User: The target is a polyketide cyclase from an unclassified Rhizobacter.

Target sequence: MLQDVRIVTTSIAVPWQVVYEFARQPSLLPQWASGLAAGIVEEDGRWFGDSPMGRVQIEMAPDNPYGVLDHDVTLPDGTVFSNPMRAVANGDGCELSFTVFRADGVDSAQFEKDCAHVAGDLQALKRLMESRAHR

Starting nanobody: QVQLVESGGGLVQAGGSLRLSCAASGSVIGNNVMGWYRQAPGKQRELVAAINSGGSAEYADSVKGRFTISRDNAKNTVYLQMNSLKPGDTAVYYCNLETWLGRIRATYWGQGTQVTVSS

This is the structural model for those sequences.
Amino acid sequence: MLQDVRIVTTSIAVPWQVVYEFARQPSLLPQWASGLAAGIVEEDGRWFGDSPMGRVQIEMAPDNPYGVLDHDVTLPDGTVFSNPMRAVANGDGCELSFTVFRADGVDSAQFEKDCAHVAGDLQALKRLMESRAHR
Amino acid sequence: QVQLVESGGGLVQAGGSLRLSCAASGSVIGNNVMGWYRQAPGKQRELVAAINSGGSAEYADSVKGRFTISRDNAKNTVYLQMNSLKPGDTAVYYCNLETWLGRIRATYWGQGTQVTVSS
């Protein structure tokens, strides 16, 4: 059975390779991913962040030439959330996308809020990338 | 994990005032929404007021002009000033926090505090 879906996007006036290289680094997530602002640490090749939901593990897709920024977030209870995210070329810049599926039991108003928070994080990354390029 | 502790409920005569407080403990960072819901016996839990981390607030129509929500981000505490109380405001008031990690949402509730408004 298909779920409702929203692909949340933003256009970034920075080459997609630059955006990809920044966004794939777990150590840089606190600079733009609001739920990880307390920081992230590496322990034995694994990445962990303190969040309101407890200490989470973050696993990025392997380095790749296609702009795949897919990542898994594992909560303390072992639940795993997979997050499809991509950076592709948009002219001389980047189109960044994040796919959000509407889980069972989530009404439309809640789904819009969830998508808005994803959009907020993508906008923070956009602002960060464009400010670094301006320098 | 976040825990929420309410205080300030009690018995008050109609026309009176009460101030509720809710302190959040644990790692409260990033974008979140704190607020108050209420539930009278036999009724559904309903939103009273909510305020985001940037200070933008919303209110149920039934309390606009009488209730004011505010927050102190340094203390991770939300307040509800309830003025001109009516018997219809009698309910258990629950503190609520919604928080996001990317698309992942979590919702936390306090145990509730009784507010009773006598005629």

Model: All structures and binding outcomes here are computed predictions, not measurements.

User: What does R103T in the nanobody's CDR3 do, numbering each chain sequentially?

Model: Predicted affinity falls. Threonine keeps arginine's contacts with target Asn83, Phe98 and Val100, but loses Phe81 and a hydrogen bond to the Ser82 backbone, probably for lack of reach.

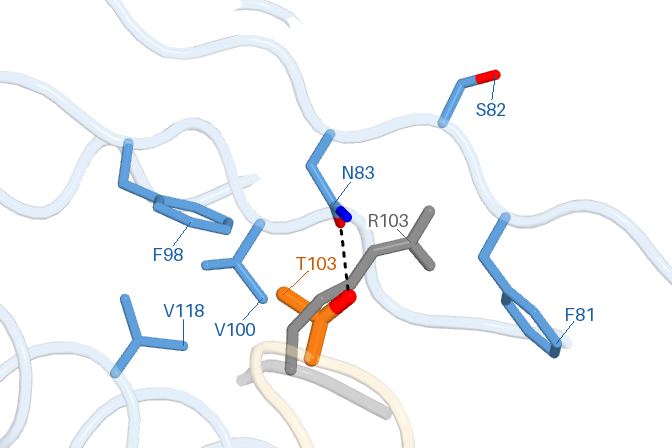
R103T, with the old side chain gray, the new one orange, and target residues including Phe81, Ser82 and Asn83 blue. Dashes in these pictures mark polar contacts in a single prediction; the description keeps to bonds found in a majority of the models.

User: What about W100H, also in CDR3?

Model: Computed binding goes down sharply. Tryptophan lies against target His117 and hydrogen-bonds to Asp114. The histidine variant cannot be placed reliably, so blaming its smaller ring is only an inference.

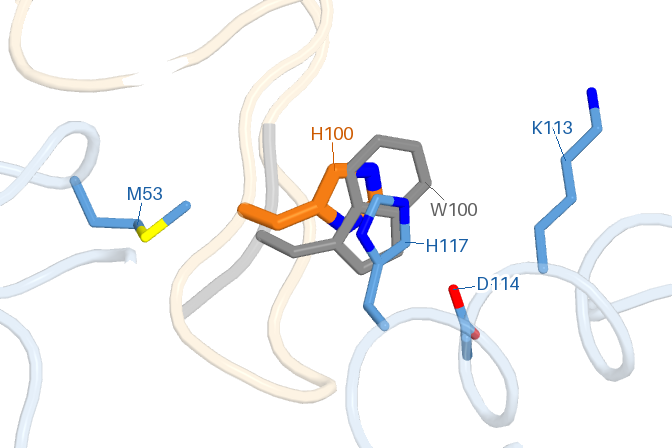
W100H beside target Lys113, Asp114 and His117.

User: And W100L?

Model: This is expected to be a much weaker binder. Its pose is uncertain, but leucine has neither tryptophan's broad ring nor a side-chain donor for target Asp114.

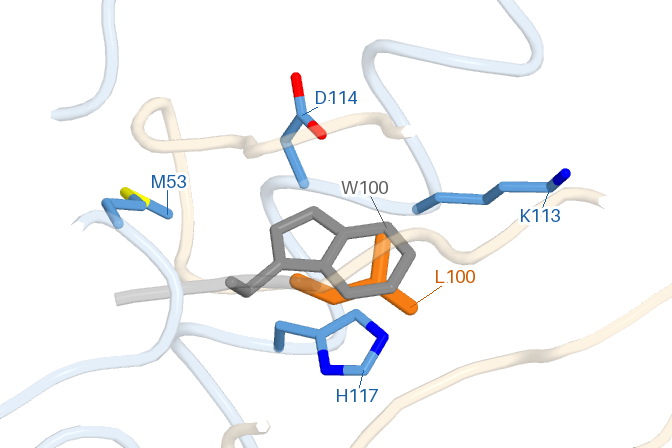
W100L laid onto the earlier pose, near target Asp114 and His117.

User: How does N31I in CDR1 fare?

Model: Predicted affinity falls steeply. Asparagine only grazes target Ser34 and His117. Isoleucine rests against His117, while binder Val2 leaves target Pro52. These small shifts do not explain so large a drop.

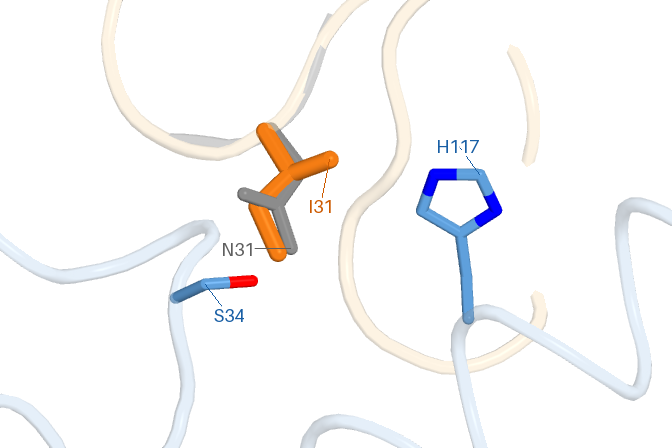
N31I with target Ser34 and His117.

User: What happens with I104R in CDR3?

Model: Computed binding goes down. Isoleucine fits against target Met53, Val73 and Phe81. Arginine loses Val73, and binder Arg103 loses target Phe81, though other contacts form nearby. A charge probably suits this hydrophobic patch poorly.

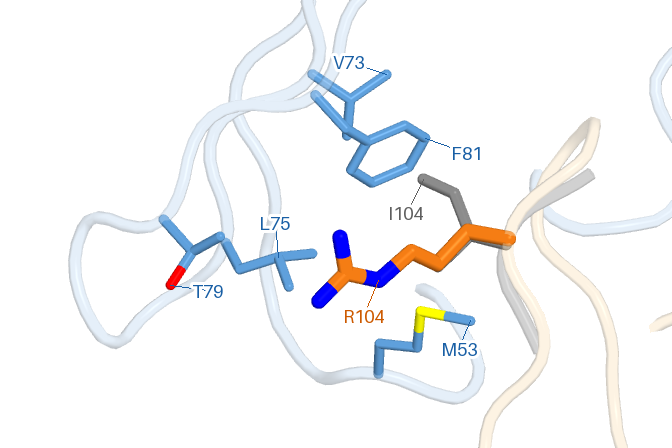
I104R among target Met53, Val73 and Phe81.

User: The next round combines G102E, R105H and Y108F in CDR3. What results?

Model: Predicted affinity rises, and this replaces the starting design as the current lead. Where glycine made little contact, Glu102 hydrogen-bonds to target His71 and touches Phe98. His105 stays against target Gln110 but gives up arginine's salt bridge to Asp114. Phe108 trades tyrosine's hydrogen bond to the target Pro52 backbone for packing against Pro52 and Met53. This round cannot apportion credit among the substitutions.

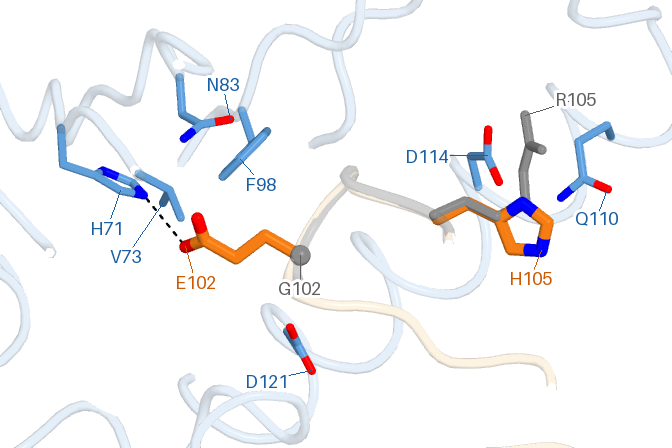
G102E and R105H with target His71, Phe98, Gln110 and Asp114.

User: What about W100Y, E102G and H105R together?

Model: The variant is expected to be a weaker binder. Tyr100 keeps tryptophan's bond to target Asp114 and adds one to Gln110, and Arg105 regains its salt bridge. However, Gly102 abandons target His71 and Phe98, and binder Glu98 loses its salt bridge to target Lys113. The losses may outweigh the gains.

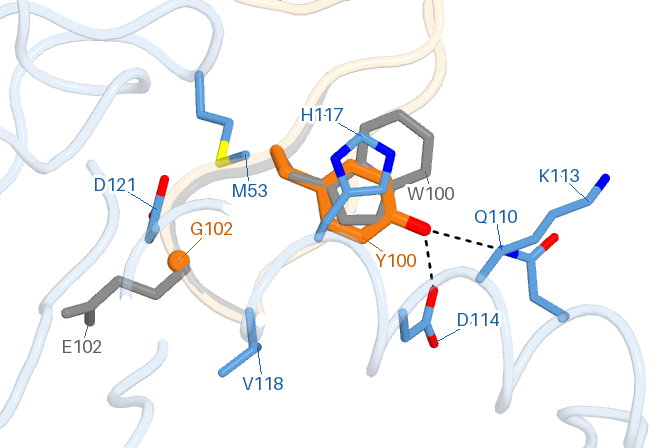
W100Y and E102G near target Gln110, Asp114 and His117.

User: What does T99S in CDR3 do?

Model: Computed binding is essentially unchanged, so the current lead keeps threonine. Serine retains target Pro52 but not Met53, suggesting that threonine's methyl group contributes little.

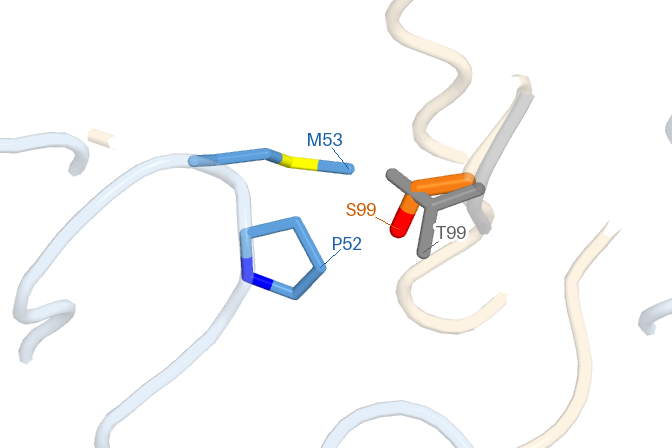
T99S beside target Pro52 and Met53.

User: And T99Q?

Model: Computed binding goes up, making this the current lead. Glutamine also keeps only target Pro52, so its own contacts do not explain the gain. The loops may settle differently: binder Ile29 gains target Gly35, Asp50 and Ser51, although binder Val2 releases target Pro52.

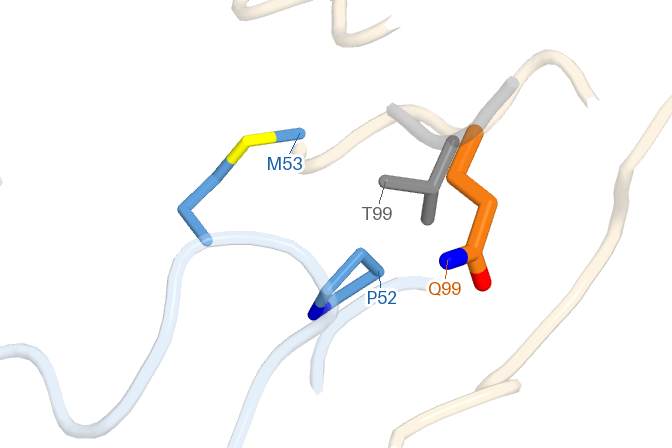
T99Q beside target Pro52 and Met53.

User: How does H105Y fare?

Model: Predicted affinity falls sharply. In the current lead, histidine touches and hydrogen-bonds to target Gln110. Tyrosine's larger rigid ring may not fit, but there is no dependable pose to check.

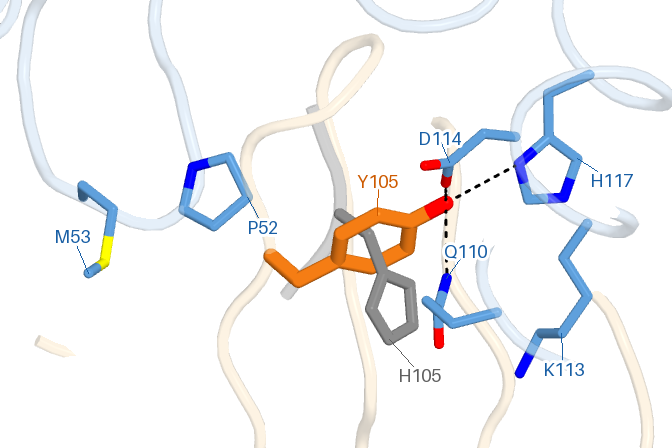
H105Y near target Gln110, Lys113 and Asp114.

User: What about N31R?

Model: This is expected to be a stronger binder, and it becomes the current lead. Asparagine rested only on target Ser34. Arginine keeps that contact, adds a bond to Ser34 through its own backbone, and extends along target His117 and Gly120. It also hydrogen-bonds to the His117 backbone and forms a salt bridge with Asp121. Its length and charged tip appear well matched to this helix.

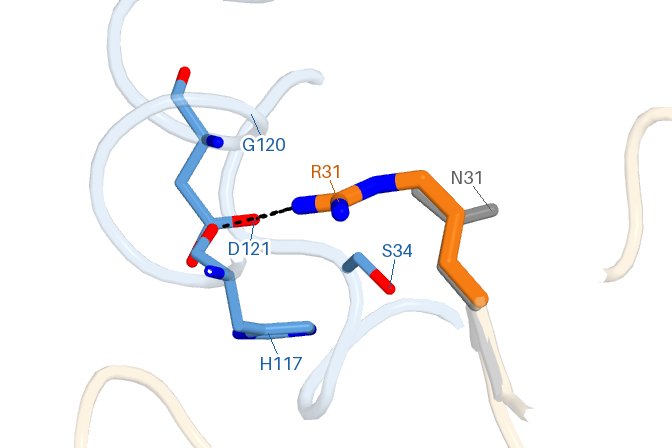
N31R with target Ser34, His117, Gly120 and Asp121.

User: What happens with L101Y in CDR3?

Model: Computed binding goes down greatly. Leucine nestles among target Gly35, Leu36, Met53 and Val56. Tyrosine adds Asp50, Ser51 and Pro52, but binder Ile29 loses target Ala37, Ala38 and Ser51. The bulky ring may gain its contacts by displacing CDR1.

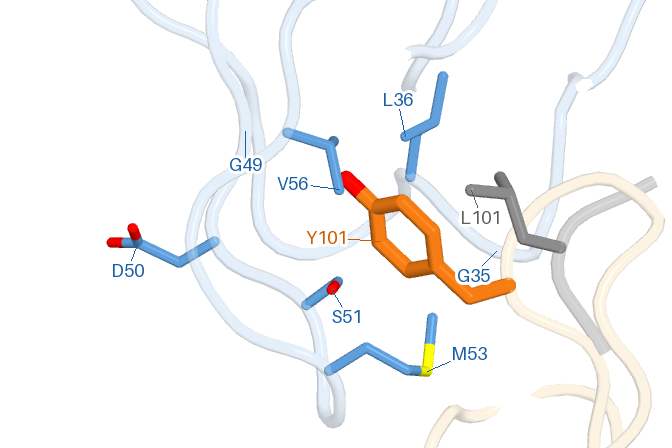
L101Y among target Gly35, Leu36, Asp50 and Val56.

User: And L101T?

Model: A much weaker binder is expected. No trustworthy pose emerges, but short, polar threonine probably cannot fill leucine's largely hydrophobic site.

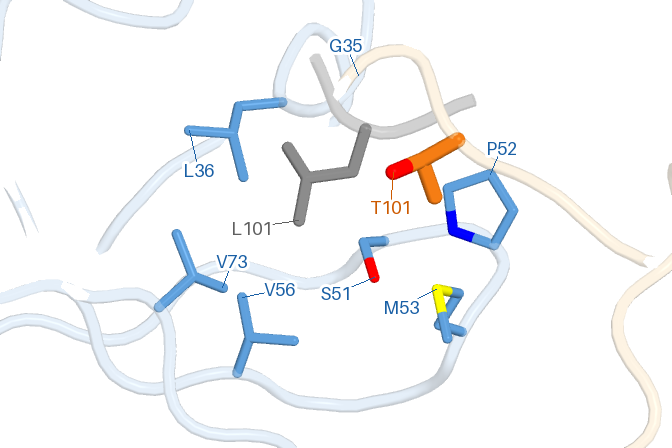
L101T near target Leu36, Met53 and Val56.

User: What does a round of S27G, G30R and R31G in CDR1 give?

Model: Predicted affinity falls a long way. Position 27 has little contact either way, and Arg30 gains target Ala37. Gly31 forfeits arginine's bonds to target Ser34, His117 and Asp121, while binder Ile29 loses much of its packing. Those losses are plausible causes, though no substitution is isolated.

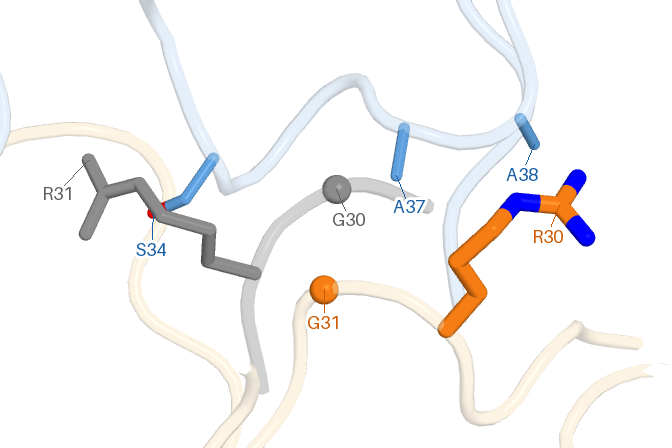
R31G and G30R near target Ser34, Ala37 and Ala38, with the old binder laid onto the new pose.

User: What about R31L, E98D and R103P, spanning CDR1 and CDR3?

Model: Computed binding goes down heavily. The old residues supplied salt bridges to target Asp121 and Lys113 and hydrogen bonds to Ser82 and Asn83. Leucine is uncharged, aspartate is shorter, and proline constrains the backbone. Any could matter, and the variant's pose is unresolved.

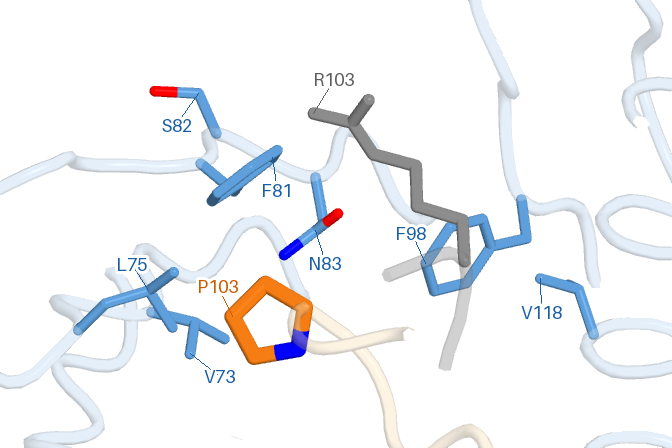
R103P laid onto the earlier pose, near target Phe81, Ser82 and Asn83.

User: How does E102N fare?

Model: It is expected to be a far weaker binder. Glutamate hydrogen-bonds to target His71 and Asn83, and through its backbone to His117. Asparagine still touches target Phe98 but keeps only the His71 bond, suggesting that glutamate's reach, charge or both matter.

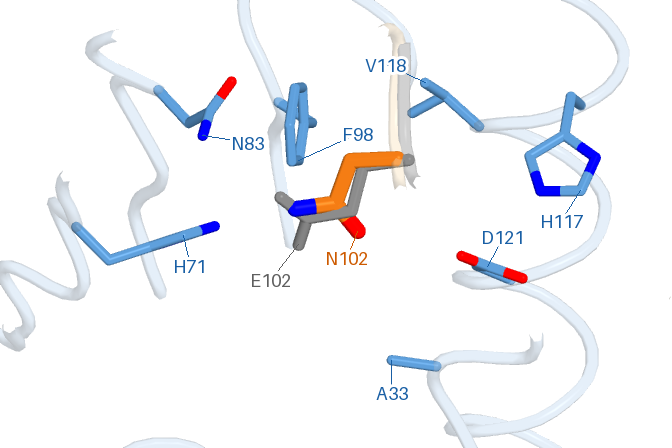
E102N with target His71, Asn83, Phe98 and His117.

User: What does R31K do?

Model: Predicted affinity falls. Lysine holds target Ser34 but loses His117, Gly120 and Asp121, and sits near the similarly charged target Arg127. Positive charge alone seems unable to replace arginine's branched, hydrogen-bonding tip.

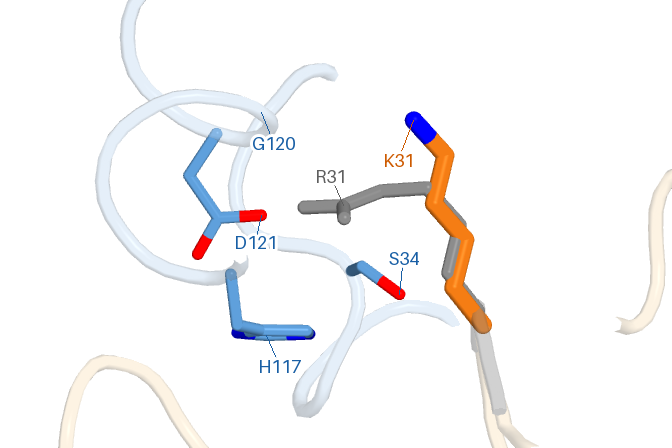
R31K near target Ser34, His117 and Asp121.

User: And R31W?

Model: Computed binding goes down. Tryptophan leans on target His117 without arginine's hydrogen bonds or salt bridge, and binder Glu102 loses its bond to target Asn83. Bulk apparently cannot replace that polar network.

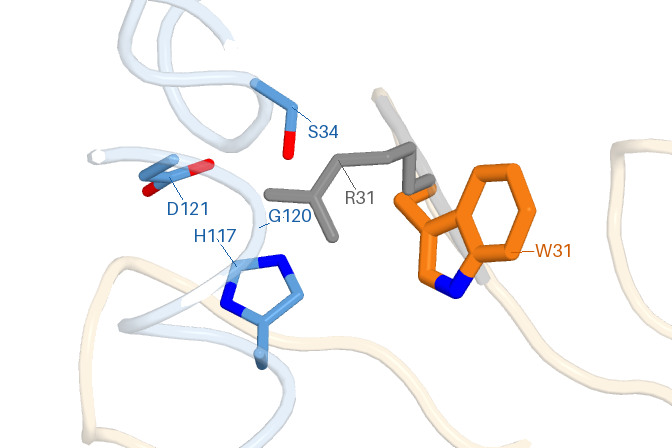
R31W near target Ser34, His117 and Asp121.

User: Which design is best overall?

Model: The current lead, carrying N31R, T99Q, G102E, R105H and Y108F. Its predicted affinity is far above the starting design's, and its interface is modelled with confidence.

Final sequence: QVQLVESGGGLVQAGGSLRLSCAASGSVIGRNVMGWYRQAPGKQRELVAAINSGGSAEYADSVKGRFTISRDNAKNTVYLQMNSLKPGDTAVYYCNLEQWLERIHATFWGQGTQVTVSS

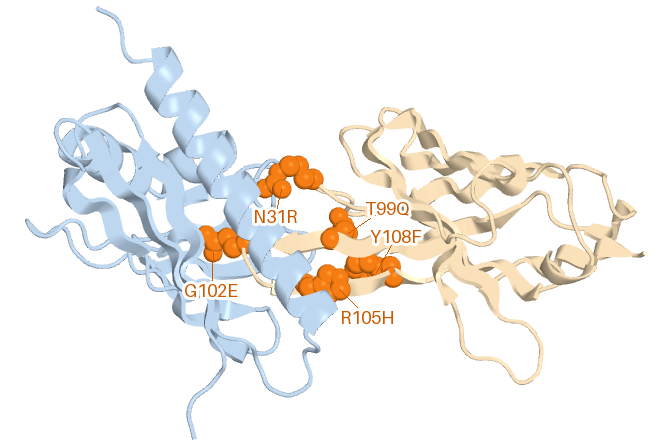
The final complex, with the target pale blue, the binder pale orange and side chains that differ from the start as orange spheres.

User: What does this target want from a binder?

Model: The predictions favor a hydrophobic CDR3 center surrounded by polar anchors. Binder Leu101 and Ile104 supply medium aliphatic side chains for the patch formed by target Leu36, Met53, Val56, Val73 and Phe81. Binder Trp100 offers a broad ring to target His117 and a donor to Asp114.

Long, charged side chains are favored as anchors: binder Glu102 for target His71 and Asn83, binder Arg103 for target Ser82 and Asn83, and binder Arg31 for target His117 and Asp121. Histidine suits binder position 105, and glutamine helps at 99, perhaps indirectly. Binder Ile29 covers the target loops and binder Glu98 pairs with target Lys113, though neither is varied alone.

The predictions disfavor shortening the anchors, shrinking Trp100, or placing arginine at 104, threonine at 101, tyrosine at 101 or 105, or lysine or a hydrophobic residue at 31.